The binder covers a patch of strands and adjoining loops on a DUF4926 domain-containing protein from a Rubrobacteraceae bacterium, a surface that mixes nonpolar, aromatic and charged side chains. Every structure and binding effect described here is predicted by computation, not measured.

Target sequence: MAKTSATYRELEMVAIPEGIPELGIEAGTMGAIATVYDDGRMLDVEASREDGVTIGFVDLKVAEDGSLKLIAFTPFGSP

Starting binder: SKQIVFVNPSPEEIIEFLRVKIEAYKKNGDEKSAERYEEVLKLFLEDGLGSNVYEVDGIRFAIEVQ

Backbone model:
């Protein structure tokens, strides 16, 4: 039986797998899934401070084992 | 303008990301964004990792290596 791990849905929280110094966040920082795309293989995740202020968005790839890989990020308020 | 920063990119990962985004924009009916990303993909395929920044029609794509 193939091991298909996680199915990710909008509004669920996920841990961002790596730190992003440009956003001031550490690995394991929680973000909210804003969009699930590419048939569930990609997540667009909103990263926020603990006070709810949006820091930016990250694009995560869902690996075959269900783990998340950081592909790209977009700082909030970029011109 | 919009900035998108890639993390630890390989050429294959960048190409895959761009193609997935193009398809997502087409599915959502946003043909203008799809065309912008197609042009970035075209420039990337011509240049590879020779440049750290690509700019197309107000969108800046930056490559960051950790």
């Amino acid at each position: 039986m193939a091991k298909t791990s996680a199915t990710y849905r909008e509004l669920e929280m996920v841990a961002i797998p790596e730190g992003i110094p440009e956003l001031g966040i550490e690995a394991g920082t929680m973000g909210a899934i804003a969009t699930v795309y590419d048939d569930g293989r990609m997540l667009d995740v909103e990263a926020s401070r603990e006070d709810g202020v949006t820091i930016g968005f990250v694009d995560l790839k869902v690996a075959e084992d269900g783990s998340l890989k950081l592909i790209a990020f977009t700082p909030f308020g970029s011109p | 303008s919009k900035q998108i920063v890639f993390v630890n990119p390989s050429p294959e990962e960048i190409i895959e990301f761009l193609r997935v985004k193009i398809e997502a924009y087409k599915k959502n009916g946003d043909e203008k964004s799809a065309e912008r990303y197609e042009e970035v993909l075209k420039l990337f395929l011509e240049d590879g990792l020779g440049s750290n920044v690509y700019e197309v029609d107000g969108i800046r794509f930056a490559i960051e290596v950790q």

The binder lays its first strand along target I71 to F73, and its first helix faces target Y37, M42, D59 and K61. Each round makes substitutions in the template, the best binder so far, and is judged against it.

## Round 1

Problem: What follows from E to D at position 13 and E to P at position 16, both in the first helix?

Solution: Predicted binding is about the same, so the template stays. Binder P16 gives up the salt bridge to target K61, but D13 bridges both K61 and K69 and packs on target I71, which may compensate.

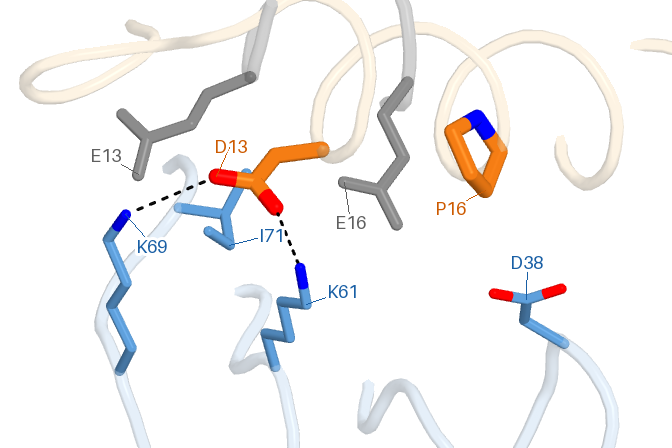
E to D at position 13 and E to P at position 16 near target K61, K69 and I71, with old side chains gray, new ones orange and target residues blue. Only one of the repeated predictions is pictured each time, with dashes for its possible hydrogen bonds; the discussion ignores those that don't recur across predictions.

## Round 2

Problem: Does S to A at position 1, the binder's tip, matter?

Solution: The predicted effect is negligible, and the template stands. Serine only grazes target S78 and P79, and alanine makes no lasting contact, so little seems at stake.

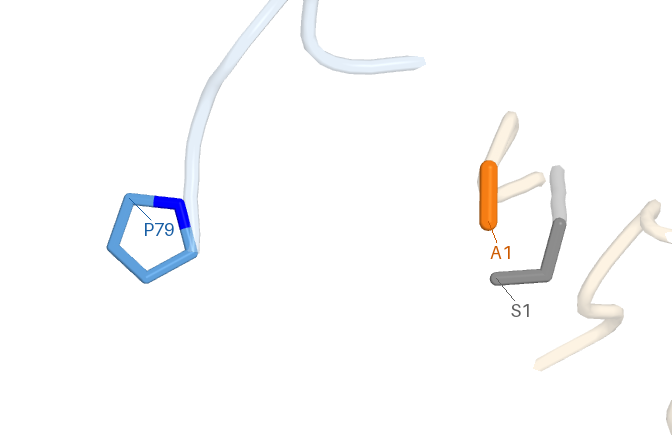
S to A at position 1, with target P79.

## Round 3

Problem: What does E to K at position 64, in the third strand, do?

Solution: The model finds binding about equally likely, and the template is unchanged. Lysine replaces a like-charge approach to target E22 with packing and a salt bridge. Exposed ion pairs often yield little because water competes, which may apply here.

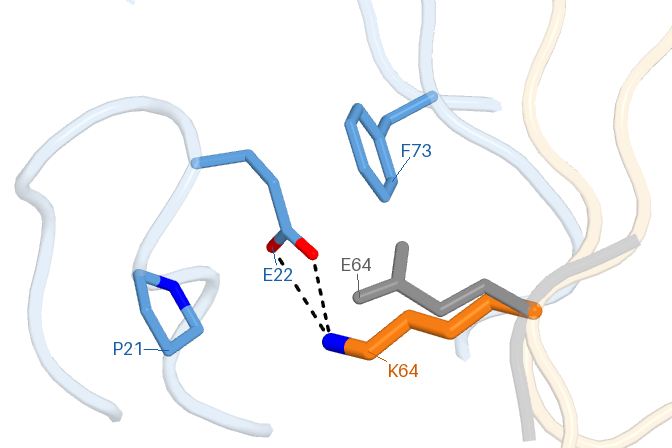
E to K at position 64, with target P21, E22 and F73.

## Round 4

Problem: How does F to I at position 6, in the first strand, fare?

Solution: It is predicted to boost binding greatly and becomes the template. Phenylalanine packs on target A72, whereas isoleucine only brushes I71 and A72. Binder I4, V5 and F17 gain packing on target T74, L23 and A72 respectively, while V5 and V7 stop packing on target F73, and V7 on L70. These trades do not clearly explain the gain; perhaps the smaller, beta-branched side chain lets the strand settle better.

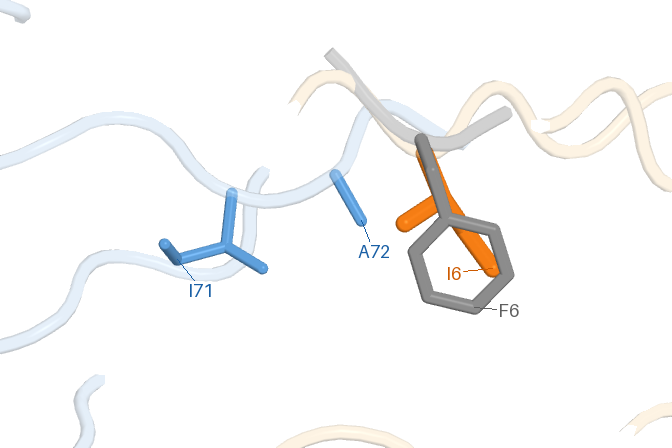
F to I at position 6, with target I71 and A72.

## Round 5

Problem: What comes of E to L at position 13 with K to E at position 21, in the helix?

Solution: The predicted effect is negative, and neither is kept. The binder's salt bridges to target K69 and D59 both disappear. Binder E21 hydrogen-bonds to target Y37 but puts negative charge beside D59, a plausible further cost.

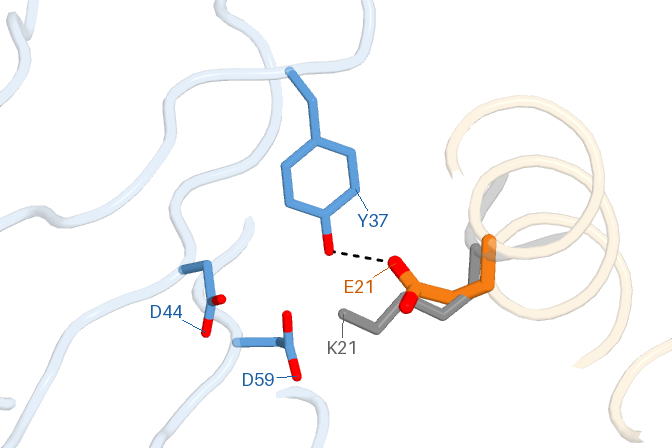
K to E at position 21, with target Y37, D44 and D59.

## Round 6

Problem: How does the binder respond to S to Y at position 1 and K to I at position 21?

Solution: By the model it is far less likely to bind, so the template stays. No reliable placement emerges. Isoleucine cannot keep lysine's salt bridge to target D59, though the bulky tyrosine could also contribute.

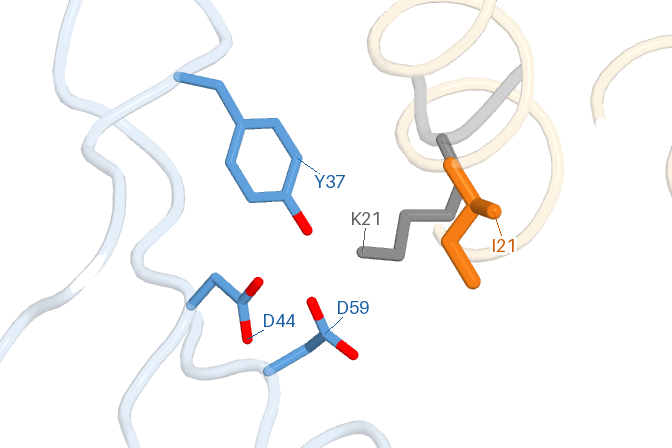
K to I at position 21, laid onto the template's pose, with target Y37, D44 and D59.

## Round 7

Problem: What happens with I to M at position 4, N to I at position 8, F to L at position 17 and A to P at position 24?

Solution: Predicted binding falls sharply, and the set is dropped. The model cannot dock this variant with confidence. In the template, binder F17 packs on target M42, D59, I71 and A72. Leucine may fill that site poorly, and proline may disrupt the helix facing target Y37, but the causes cannot be separated.

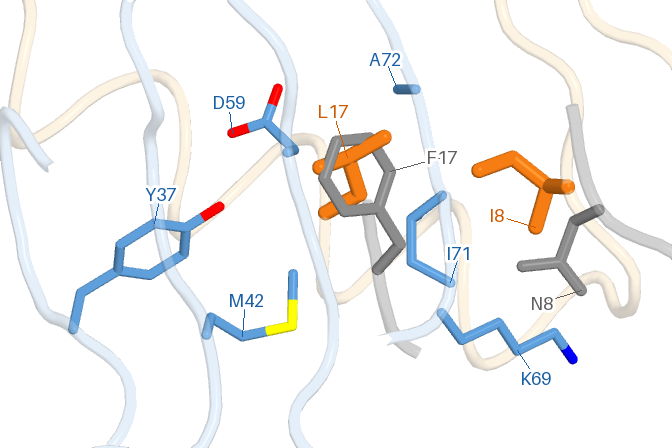
F to L at position 17 and N to I at position 8, with target M42, D59, K69, I71 and A72.

## Round 8

Problem: What results from N to D at position 8, E to M at position 13, E to Y at position 16 and A to W at position 24?

Solution: Together they are predicted to diminish binding and are discarded. Binder D8 takes over the salt bridge to target K69, M13 packs on target K61 and I71, Y16 hydrogen-bonds to target D38, and W24 reaches target T35. These additions perhaps fail to repay the loss of both helix glutamates' salt bridges.

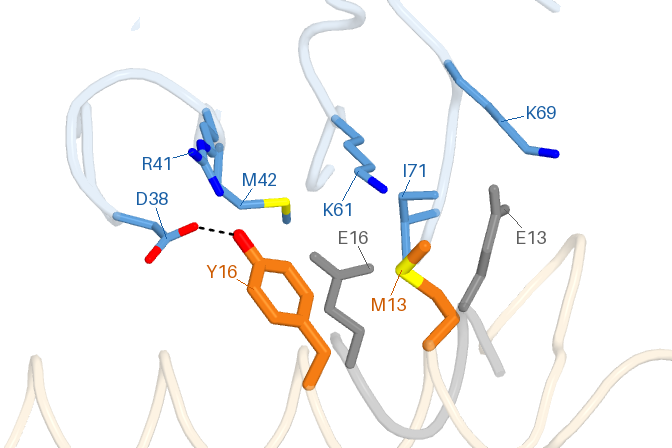
E to Y at position 16 and E to M at position 13, with target D38, M42, K61, K69 and I71.

## Round 9

Problem: What is the effect of V to I at position 7, in the strand, and V to I at position 20, in the helix?

Solution: The pair is more likely to bind, by the model, and enters the template. Binder I7 keeps the backbone hydrogen bond to target I71 and adds packing on F73, while I20 still rests on target Y37 and D38. Binder V5 moves from target L23 to F73. Slightly larger nonpolar side chains may fill the interface better, though either could be responsible.

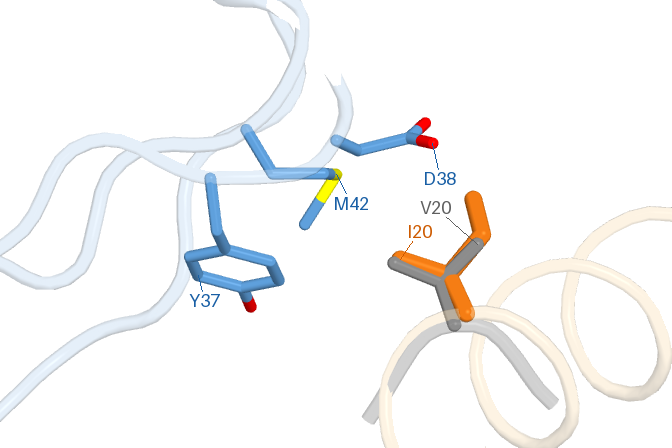
V to I at position 20, with target Y37, D38 and M42.

## Round 10

Problem: Where do Q to F at position 3, I to L at position 6, E to D at position 16 and A to D at position 24 lead?

Solution: The predicted effect is strongly negative, and the template holds. Binder F3 packs on target P75 and L6 on target A72, but the shorter D16 loses the bridge to target K61, and D24 sets a charge against target Y37. Those costs, or lost beta-branching at position 6, may outweigh the packing.

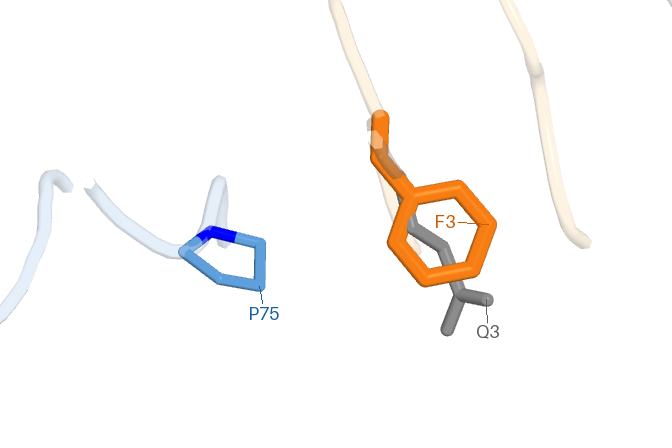
Q to F at position 3, with target P75.

## Round 11

Problem: What about V to T at position 5, N to T at position 8, P to A at position 9 and N to K at position 28?

Solution: This set is predicted to boost binding and forms the new template. Backbone hydrogen bonds to target F73 and I71 pass from binder positions 5 and 7 to 6 and 8, suggesting that the strand slides by one residue. Binder T5 hydrogen-bonds to target T74, and I4 moves onto target P75. Binder A9 only skims target I71, and K28 has no stable contact. Threonine suits strands and may favor this pairing, but no substitution is tested alone.

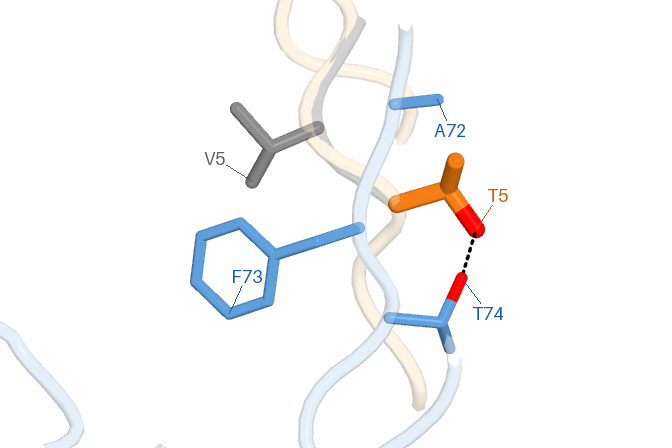
V to T at position 5, the old binder laid onto the new pose, with target A72, F73 and T74.

## Round 12

Problem: Does K to F at position 2, in the opening loop, change anything?

Solution: The model makes binding less likely, so lysine stays. Lysine grazes target S78 and P79, and phenylalanine only P79. Elsewhere, binder K21 loses packing on target Y37, while A9 and E13 gain some on target I71 and K69. The contacts offer no clear explanation.

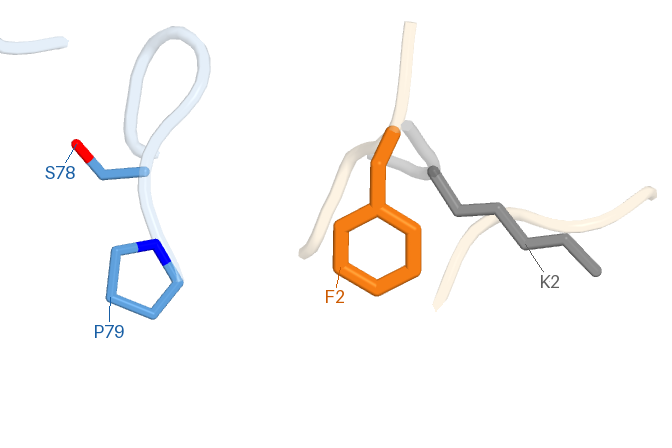
K to F at position 2, with target S78 and P79.

## Round 13

Problem: How do E to T at position 13 and F to M at position 17 fare?

Solution: They are predicted to diminish binding severely and are not adopted. The binder's position becomes uncertain. Threonine cannot form a salt bridge with target K69, and flexible methionine may replace the ring poorly against target M42 and I71.

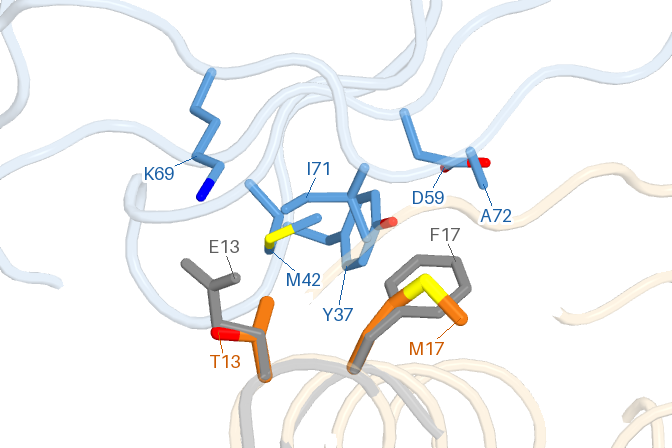
F to M at position 17 and E to T at position 13, laid onto the template's pose, with target M42, K69 and I71.

## Round 14

Problem: What does K to G at position 2 bring?

Solution: Predicted binding hardly moves, and the template remains. Glycine brushes target S78 and P79 as lysine does, so the lysine side chain appears dispensable.

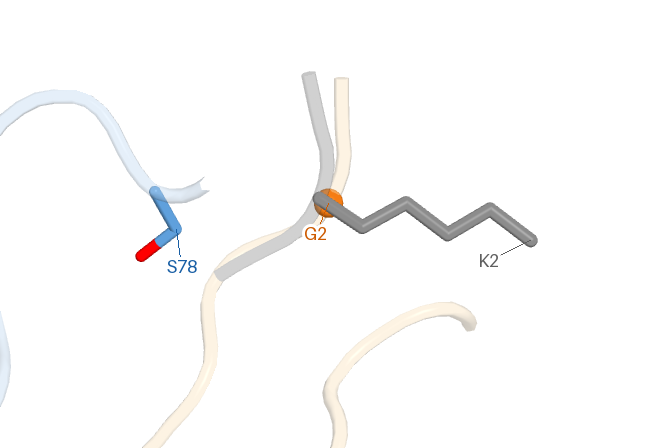
K to G at position 2, with target S78.

## Round 15

Problem: What follows from Q to R at position 3 and A to S at position 24?

Solution: The predicted effect is neutral, leaving the template in place. Binder R3 still packs on target T74 and S24 on target Y37, probably because one stays long and polar and the other small.

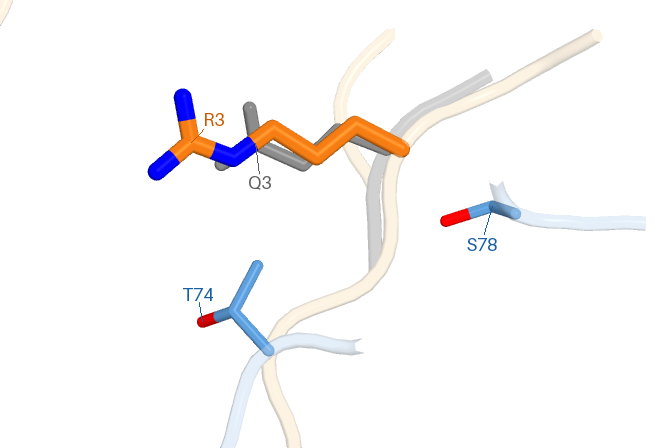
Q to R at position 3, with target T74 and S78.

## Round 16

Problem: What comes of I to F at position 4, E to T at position 13, E to K at position 16 and F to Y at position 17?

Solution: Binding is much less likely, by the model, and none is kept. No dependable complex is found. The acids that pair with target K61 and K69 are gone, and tyrosine could push a hydroxyl into a largely nonpolar site. Any of these substitutions may contribute.

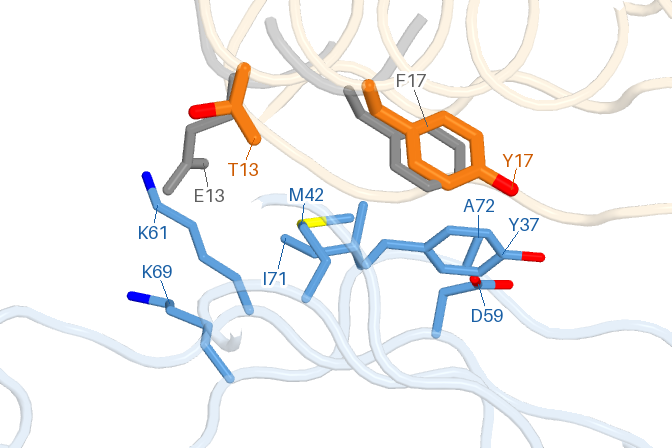
F to Y at position 17 and E to T at position 13, with target M42, K61, K69 and I71.

## Round 17

Problem: What happens with I to F at position 6, F to K at position 17, K to L at position 21 and, in the third strand, R to A at position 60?

Solution: The predicted effect is heavily negative, and the template stays. The binder shifts, losing T8's backbone bond to target I71 and its salt bridges to target K69 and D59. Binder K17 hydrogen-bonds to the target L70 backbone but leaves M42 and A72. F6 adds packing on target P75, and A60 loses a faint touch on target P79. A new bridge from binder K27 to target D38 apparently cannot offset the disrupted core.

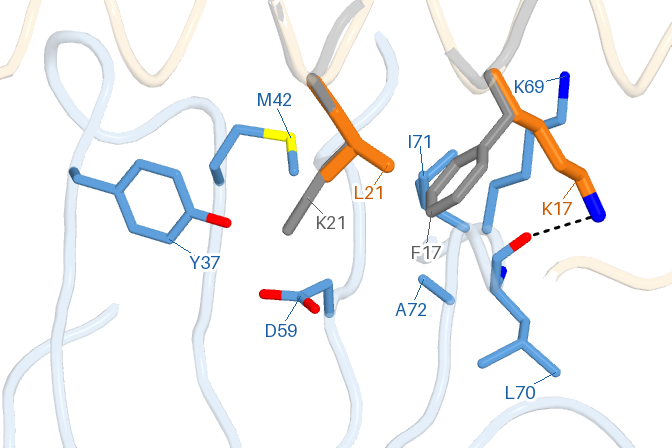
F to K at position 17 and K to L at position 21, the old binder laid onto the new pose, with target M42, D59, L70 and I71.

## What the target wants

The best design comes from round 11 and retains the substitutions of rounds 4 and 9. It is predicted to be far more likely to bind than the starting binder.

Final binder: SKQITIITASPEEIIEFLRIKIEAYKKKGDEKSAERYEEVLKLFLEDGLGSNVYEVDGIRFAIEVQ

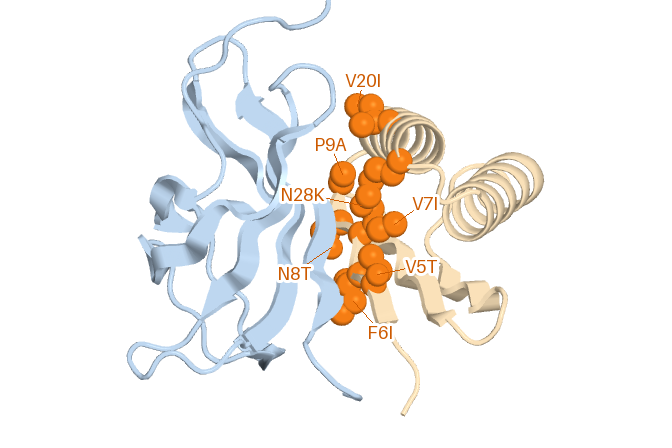
The final complex, with the target pale blue, the binder pale orange and side chains that differ from the start as orange spheres.

The predictions favor a beta-branched binder strand paired with target I71 to F73. Isoleucine at position 6 has the clearest individual support. Around it, T5 hydrogen-bonds to target T74, T8 pairs with target I71, and I4 and I7 pack on target P75 and A72.

On the helix, they favor F17 against target M42, D59, I71 and A72, with nonpolar I20 and a small residue at position 24 against target Y37. Acids at binder positions 13 and 16 complement target K69 and K61, and binder K21 complements target D59.

The predictions argue against replacing binder F17 or K21, or removing both helix acids, although these changes always come with others. They also disfavor phenylalanine at position 2, and give little reward for an added salt bridge at position 64.